# Antibody design against a Listeria Imm59 family immunity protein

The target, an Imm59 family immunity protein from Listeria: MKRIDELQNIIYVEKLPVNVYNDHDLQPFEVVLQKEEERYQVFSTNERAGLQGIIVNFHSEEEAFEDMIMKARLMKKNYY

The starting antibody Fv, numbered sequentially along each chain: VH: EVQLVESGGGLVQPGGSLRLSCAASGFTSSIDFLSWVRQAPGKGLEWVASIRRKRNRIDYADSVKGRFTISADTSKNTAYLQMNSLRAEDTAVYYCARLSESRNYLSLWGQGTLVTVSS VL: DIQMTQSPSSLSASVGDRVTITCRASQDIIFLLAWYQQKPGKAPKLLIYSADTLKSGVPSRFSGSGSGTDFTLTISSLQPEDFATYYCQQGVKSVKTFGQGTKVEIK

Co-folded model of the target and the binder:
């Protein structure tokens, strides 16, 4: 099983508040992962589905998923 | 290298039906992420419908919901817009456009096909 | 729905002029904004995505800026082939909305 498959399973099992590759409209209090050309971007949304904090860039899909999961666990703990 | 070619436009009476096709050519499955956008004569751009086939997601503008159906046939690399219960306000040039995989941008547009709804 | 308001609706300019077009969103769209160019009788073409990123092959005289609700398209030195209508489009929602367009005409 590839590492990405393991990370996707974590998201599913823990019911993490994420939005991966624009699979739905942005909603409040989510961690968003998007790909633009050669980089993966991770950011969080605030109560109005606008930007909360900064946008972090990664060259590795795996590293972006790891960062998204870490942030999504914190998001879930703090707001859910 | 990828091209989108719309077809199926024409003159139709109010209440009629028409099916538009968007044929993609190239090496990629360019219809996995696709939108229809229309432009009434002398007017701006209006999004109509999008399909994200790999995400099992279809979205429609409120103005066409229940009347229009977007679909795709990957074996023919072709997307379709079935338009039913057509109204005069549906008169427009209809473009198909490639929807970016992770973003909602329209990276490649076809030439458009004219639909005229008139008595 | 997110409404996109462009300003101005039209402008007249000479070759070589610096042209600025603005786009305002009715709510925060982060940086998820695209600019399109459309010449009469032709399909639109994507110029800029993600607010400031030029699509491959777009001349460097085009630039985009902004975030949140206020965005700008700039043409640093207008060329004859740039007389067209320009549209902004928000990419944050599945219901895609365009600005009303800005027509750039020869003076």
């Amino acid at each position: 099983m590839k590492r990405i498959d393991e990370l996707q399973n974590i998201i599913y099992v823990e019911k993490l508040p994420v939005n991966v590759y624009n699979d739905h409209d942005l909603q409040p209090f989510e961690v968003v992962l998007q790909k633009e050309e050669e980089r993966y971007q991770v950011f969080s949304t605030n109560e109005r589905a606008g930007l909360q904090g900064i946008i972090v860039n990664f060259h590795s899909e795996e590293e972006a998923f790891e960062d998204m999961i870490m942030k999504a666990r914190l998001m879930k703990k703090n707001y859910y | 290298e990828v091209q989108l070619v719309e077809s199926g436009g024409g003159l139709v009476q109010p209440g009629g039906s028409l099916r538009l096709s968007c044929a993609a050519s190239g090496f990629t499955s360019s219809i996995d992420f696709l939108s229809w956008v229309r432009q009434a004569p002398g007017k701006g751009l209006e999004w109509v419908a999008s399909i994200r086939r790999k995400r099992n997601r279809i979205d429609y503008a409120d103005s066409v919901k229940g009347r229009f159906t977007i679909s795709a046939d990957t074996s023919k690399n072709t997307a379709y817009l079935q338009m039913n219960s057509l109204r005069a306000e549906d008169t427009a040039v209809y473009y198909c456009a490639r929807l970016s995989e992770s973003r909602n941008y329209l990276s490649l547009w076809g030439q458009g096909t004219l639909v005229t709804v008139s008595s | 729905d997110i409404q996109m308001t462009q300003s101005p609706s039209s402008l007249s300019a000479s070759v070589g002029d610096r042209v600025t077009i603005t786009c305002r969103a009715s709510q925060d769209i982060i940086f998820l904004l695209a600019w399109y160019q459309q010449k009469p009788g032709k399909a639109p073409k994507l110029l800029i995505y993600s607010a400031d990123t030029l699509k491959s092959g777009v001349p460097s005289r085009f630039s985009g800026s902004g975030s949140g609700t206020d965005f700008t398209l700039t043409i640093s030195s207008l060329q004859p082939e740039d007389f067209a209508t320009y549209y902004c489009q928000q990419g944050v929602k599945s219901v895609k909305t365009f600005g009303q367009g800005t027509k750039v005409e020869i003076k």

All structures and changes in binding described here are computed predictions, not measurements.

## Trial 1: light T53N

Each trial is compared with the template, the best design so far. Light Thr53, in CDR-L2, only grazes target Glu36. With Asn in its place, the design ranks worse. No reliable pose emerges, and so faint a contact does not explain why.

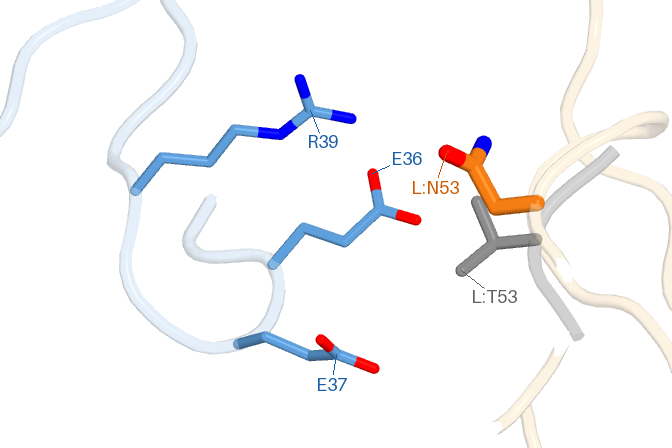
Light T53N near target Glu36, Glu37 and Arg39, with the old side chain gray, the new one orange and target residues blue. Here and below, any dashes link polar atoms that lie close in one sampled model; some don't hold up in repeat predictions, and the text doesn't count them.

## Trial 2: light F31V

Light Phe31, in CDR-L1, packs against target Phe43 and Ile55. The Val variant is predicted to bind more weakly, and its placement is uncertain. Val may be too short to cover this hydrophobic patch, which no other binder residue fully spans in this template.

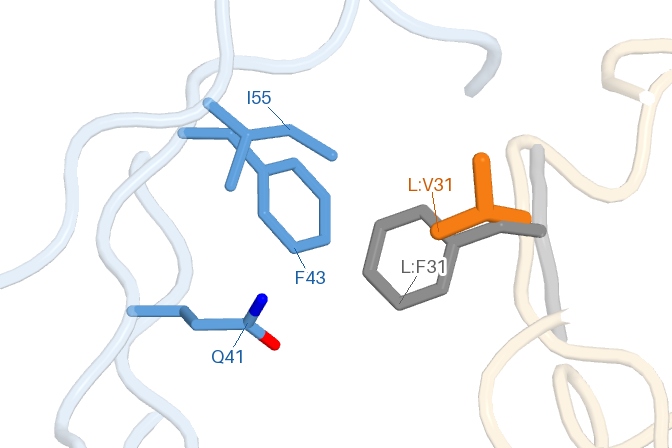
Light F31V with target Gln41, Phe43 and Ile55.

## Trial 3: heavy S102N

Heavy Ser102, in CDR-H3, rests against target Tyr21. Changing it to Asn ranks worse. The complex has no dependable pose, but one possibility is that there is little room for anything larger than Ser.

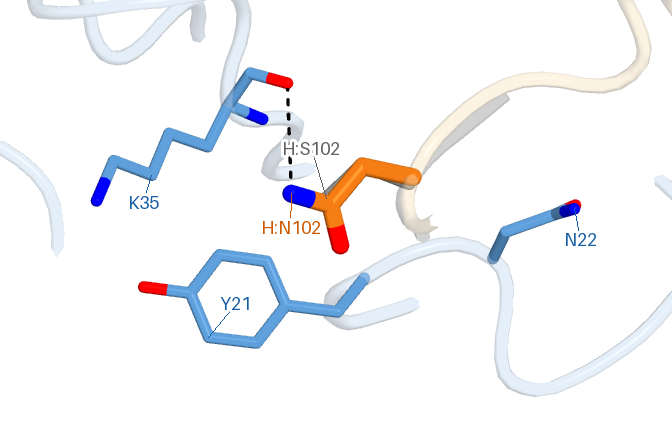
Heavy S102N beside target Tyr21, Asn22 and Lys35.

## Trial 4: light I30V

Light Ile30, in CDR-L1, lies against target Phe43 and Gly50. Val, one carbon smaller, gives weaker predicted binding and no settled pose. The extra reach of Ile may be needed to meet this nonpolar surface.

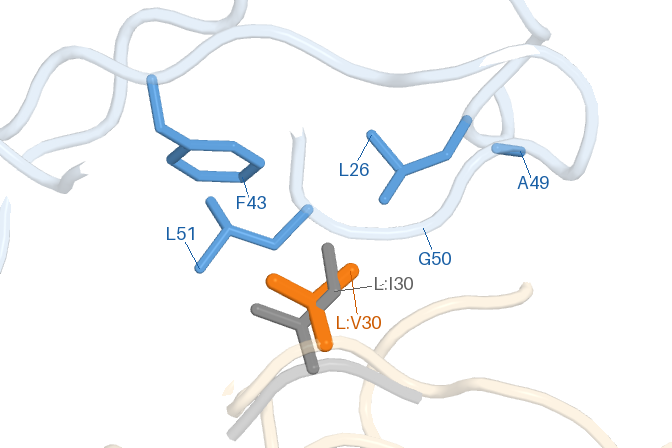
Light I30V among target Leu26, Phe43, Ala49, Gly50 and Leu51.

## Trial 5: light K93V

Light Lys93, in CDR-L3, packs against target Asp25. The design with Val ranks worse, and its pose is unresolved. A branched, nonpolar side chain is plausibly a poor neighbor for an acidic loop.

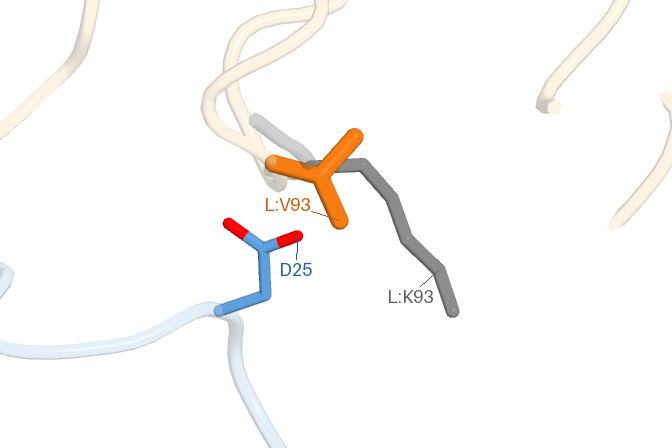
Light K93V next to target Asp25.

## Trial 6: light L32F

Light Leu32, in CDR-L1, makes only glancing contact with target Leu26 and Gln34. With Phe here, the design ranks better and becomes the template.

The new ring packs on target Phe43, while light Phe31 gives up its contact with that residue. Position 32 seems better placed for this aromatic pairing, provided its side chain is large enough to reach.

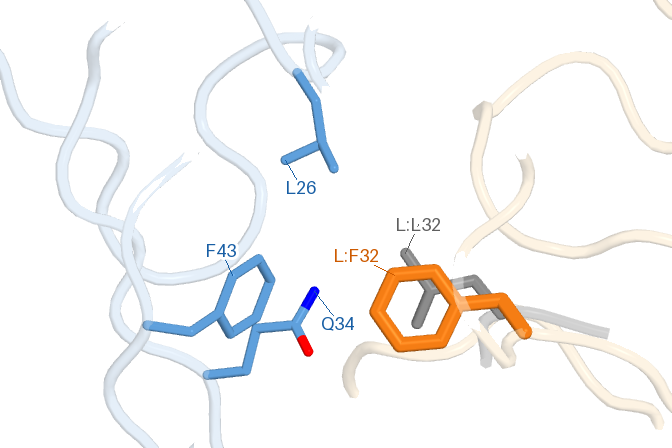
Light L32F with target Leu26, Gln34 and Phe43.

## Trial 7: heavy N104R + light K93N

In the current template, heavy Asn104 in CDR-H3 just brushes target Asn22, and light Lys93 packs on target Asp25. The double variant is predicted to bind more tightly, and both changes are carried forward.

Heavy Arg104 hydrogen-bonds to target Asn22 and Gln34. Light Asn93 keeps the packing on Asp25 and adds a hydrogen bond to the backbone of target Leu26.

The surrounding network shifts too. Heavy Arg52 replaces heavy Arg57 in bonding to the target's Asn22 backbone, and heavy Glu101 bonds to its Glu37 backbone. Heavy Ser102 leaves target Gln34 and now bonds to target Lys35 through its own backbone. Better-matched hydrogen bonding probably underlies the gain, but neither change can be credited alone.

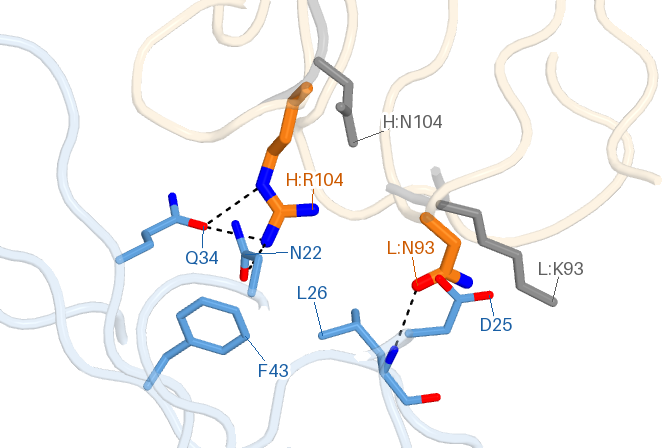
Heavy N104R + light K93N with target Asn22, Asp25, Leu26 and Gln34.

## Trial 8: light S94I

Light Ser94, in CDR-L3, hydrogen-bonds to target Asp25 through both backbone and side chain. Ile ranks about the same, so Ser stays.

Ile keeps the backbone bond and packs on target Asn22 and His24, and light Lys96 gains a bond to Asn22. However, the hydroxyl's bond is gone, heavy Arg57 loses its salt bridge to Asp25, and heavy Ser102 and Arg104 let go of Asn22. Gains and losses appear to cancel.

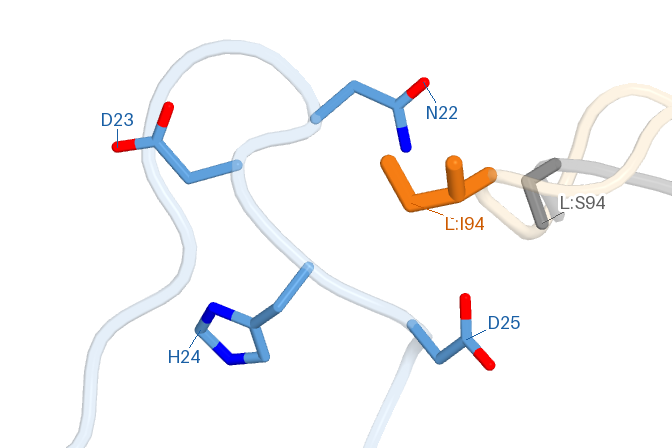
Light S94I beside target Asn22, Asp23, His24 and Asp25.

## Trial 9: heavy S102E

Heavy Ser102 now bonds through its backbone to target Asn22, Lys35 and Glu36, and through its hydroxyl to Glu36. Predicted binding is weaker with Glu.

Of those bonds, only the one to Asn22 survives, and new light-chain contacts with target Gln34, Glu36 and Phe43 do not compensate. Glu brings a negative charge near Glu36, but neutral Asn also ranked worse, so size may be the shared problem.

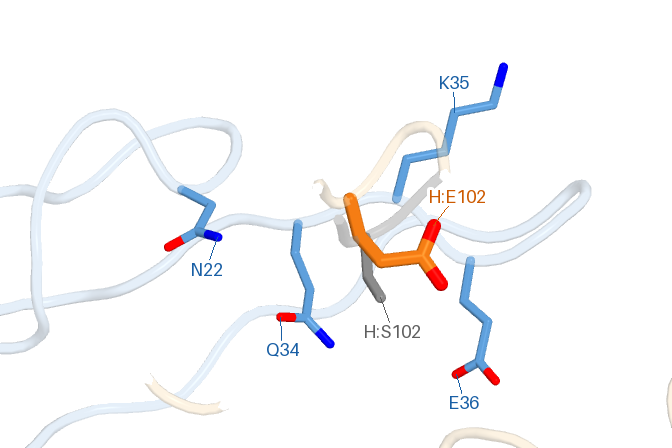
Heavy S102E with target Asn22, Gln34, Lys35 and Glu36.

## Trial 10: light S50R

Light Ser50, in CDR-L2, has no lasting target contact in this template. The Arg variant ranks worse. It only skims target Gln41 and forms no salt bridge with nearby target Glu36, so it may add bulk without finding a partner.

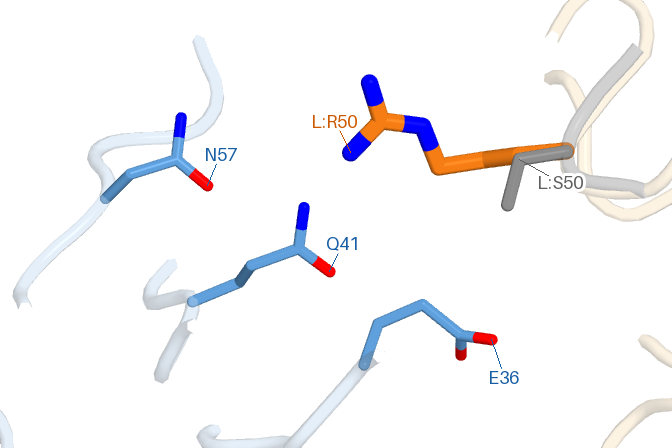
Light S50R near target Glu36, Gln41 and Asn57.

## Trial 11: heavy S100H + light N93K

Heavy Ser100, in CDR-H3, lightly touches target Glu36. Light Asn93 packs on target Asp25 and bonds to the target's Leu26 backbone. Together, His and Lys rank far worse.

No trustworthy pose is found. His could crowd CDR-H3, and restoring Lys could forfeit the bond to Leu26, but the two effects cannot be separated.

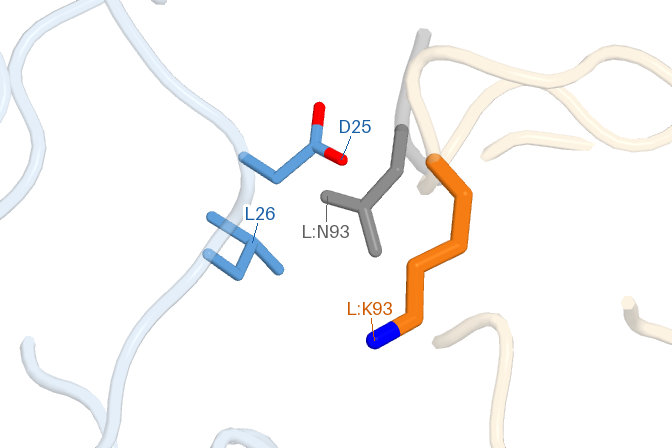
Light N93K, laid onto the template's pose, with target Asp25 and Leu26.

## Trial 12: heavy S100N + light F32L

This pair alters heavy Ser100, at the edge of target Glu36, and light Phe32, which packs on target Phe43. The variant is predicted to bind far more weakly, with no clear pose.

Returning to Leu undoes the favorable change of trial 6 and probably contributes. The share due to heavy Asn100 is unknown.

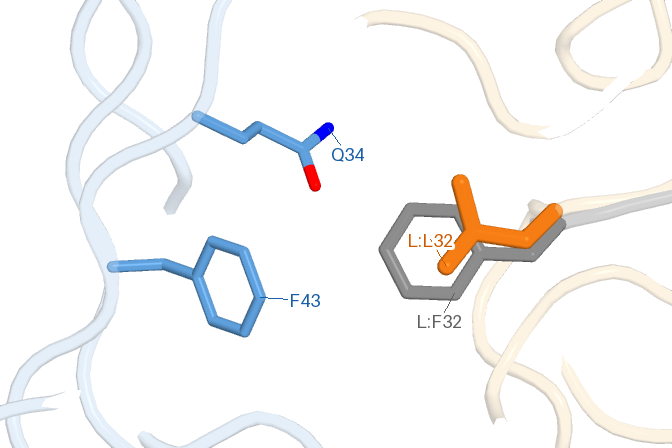
Light F32L, laid onto the template's pose, with target Gln34 and Phe43.

## Trial 13: heavy R52M

Heavy Arg52, in CDR-H2, hydrogen-bonds to the backbone of target Asn22. Met leaves the ranking essentially unchanged and is not kept. It makes no stable contact, while heavy Arg57 gains packing on target His24. The lost bond seems dispensable, or is offset by that packing.

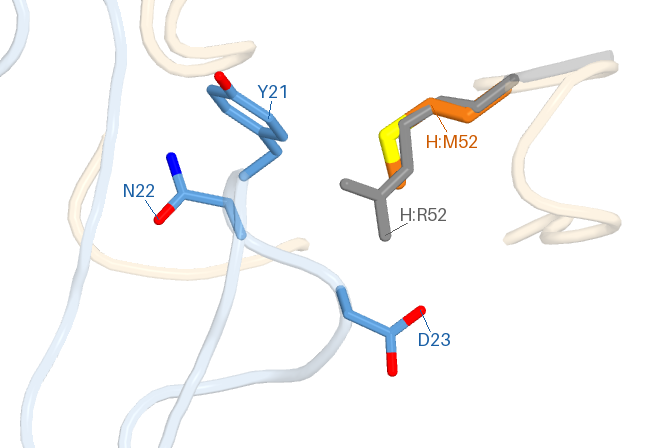
Heavy R52M near target Tyr21, Asn22 and Asp23.

## Trial 14: light F31K

Light Phe31 now packs only on target Ile55. With Lys, the design ranks far better and becomes the new template.

Lys31 itself makes no persistent target contact. Instead, light Phe32 extends its packing to Ile55, and light Lys55 forms a salt bridge with target Glu37. Light Val92 loses contact with target Leu26.

The benefit is therefore probably indirect. Val at position 31 ranked worse when position 32 was still Leu. With Phe32 available to cover the patch, the neighboring ring may be redundant or in the way, and a flexible, charged side chain can face the solvent.

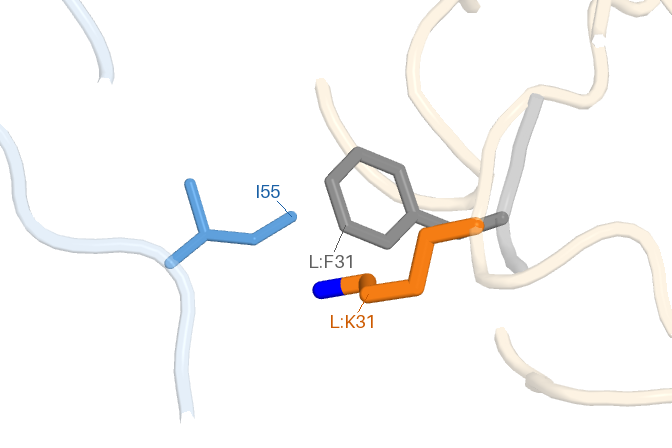
Light F31K near target Ile55.

## Trial 15: light V95R

Light Val95, in CDR-L3, has no consistent contact with the target. Arg ranks about level with the template and is not adopted. It makes no lasting contact either, which likely explains the indifference.

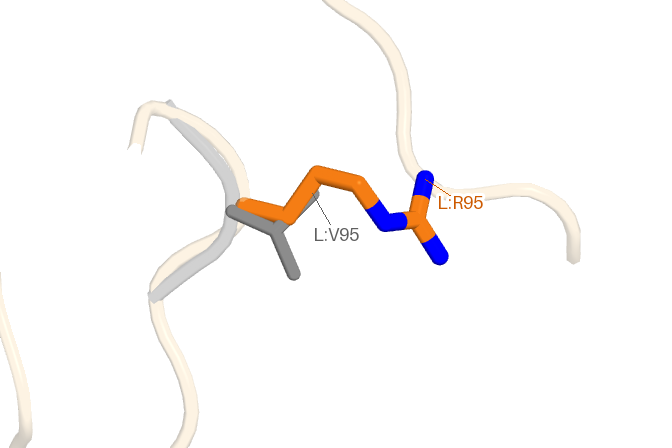
Light V95R, with no target residue close enough to draw.

## Trial 16: heavy T28S

Heavy Thr28, in CDR-H1, sits away from the target. Predicted binding hardly moves with Ser, so Thr remains. Ser is also out of contact, and losing a methyl group here would be expected to matter little.

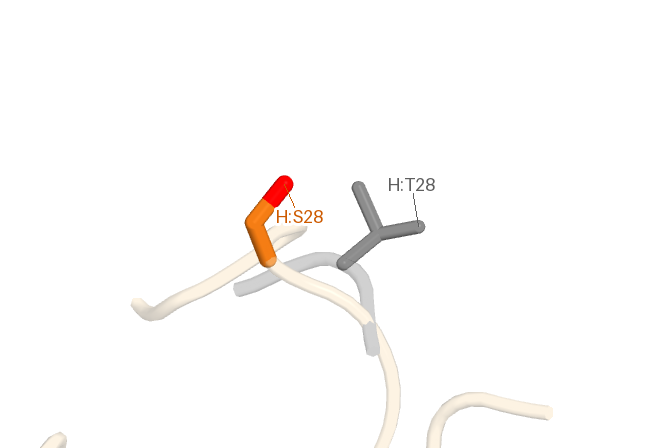
Heavy T28S, with no target residue in range.

## Trial 17: heavy E101D

Heavy Glu101, in CDR-H3, packs on target Lys35, forms a salt bridge with it and bonds to the target's Glu37 backbone. The Asp variant ranks much the same, and Glu is retained. Asp reproduces all these contacts, suggesting that the carboxylate matters more than the chain length.

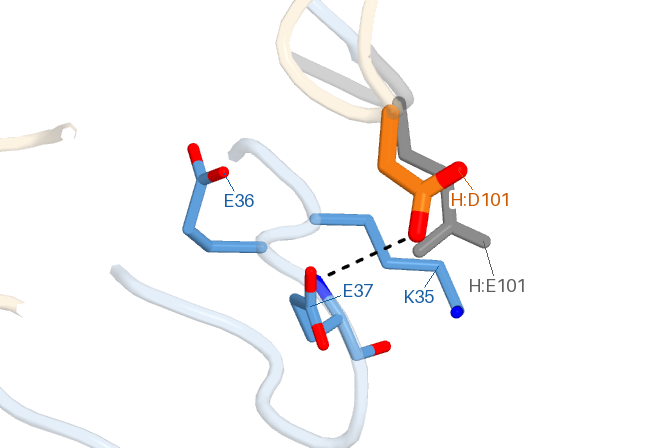
Heavy E101D with target Lys35, Glu36 and Glu37.

## The final design

The best design is the template from trial 14, carrying heavy N104R + light F31K + light L32F + light K93N. It ranks far better than the start, and its interface is predicted with confidence.

Its sequence: VH: EVQLVESGGGLVQPGGSLRLSCAASGFTSSIDFLSWVRQAPGKGLEWVASIRRKRNRIDYADSVKGRFTISADTSKNTAYLQMNSLRAEDTAVYYCARLSESRRYLSLWGQGTLVTVSS VL: DIQMTQSPSSLSASVGDRVTITCRASQDIIKFLAWYQQKPGKAPKLLIYSADTLKSGVPSRFSGSGSGTDFTLTISSLQPEDFATYYCQQGVNSVKTFGQGTKVEIK

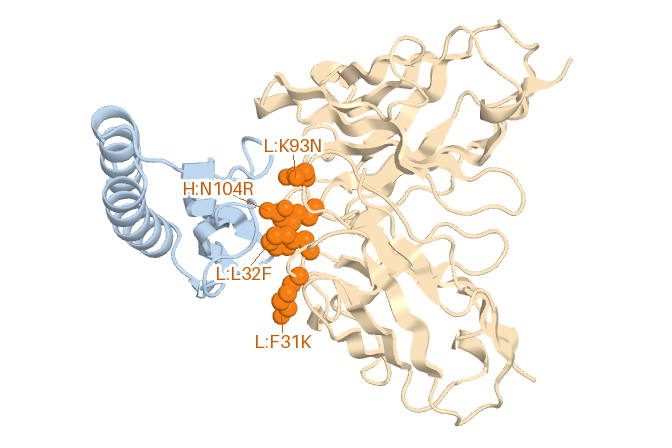
The whole final complex, with the target pale blue, the binder pale orange and side chains that differ from the start as orange spheres.

## What this target wants from a binder

On the target's hydrophobic patch, the predictions favor an aromatic ring at light 32, covering Phe43 and Ile55, and Ile at light 30, against Gly50 and Leu51. Once that ring is present, Lys is preferred to Phe at light 31.

Along the target's Gln34 to Glu37 segment, they favor matched polar groups: an acid at heavy 101 for Lys35, and a small Ser at heavy 102 for the Lys35 backbone and Glu36. The final model also has heavy Arg104 bonded to Gln34, light Lys55 paired with Glu37, and heavy Tyr105 and light Tyr49 packed on Glu36.

The target's loop from Tyr21 to Leu26 is held by basic side chains and hydrogen bonds. Heavy Arg55 and Arg57 pair with Asp23 and Asp25, light Asn93 bonds to the Leu26 backbone, and the backbone of light 94 bonds to Asp25. Heavy Arg104 and light Asn93 are supported as a pair rather than individually.

The predictions argue against enlarging heavy 102, shortening light 30 or 32, and placing Arg at light 50, Asn at light 53 or Val at light 93. Val at light 31 is also disfavored, at least beside Leu32. Larger residues at heavy 100 are suspect, though never tested alone, while the changes tried at heavy 28, heavy 52, light 94 and light 95 make little predicted difference.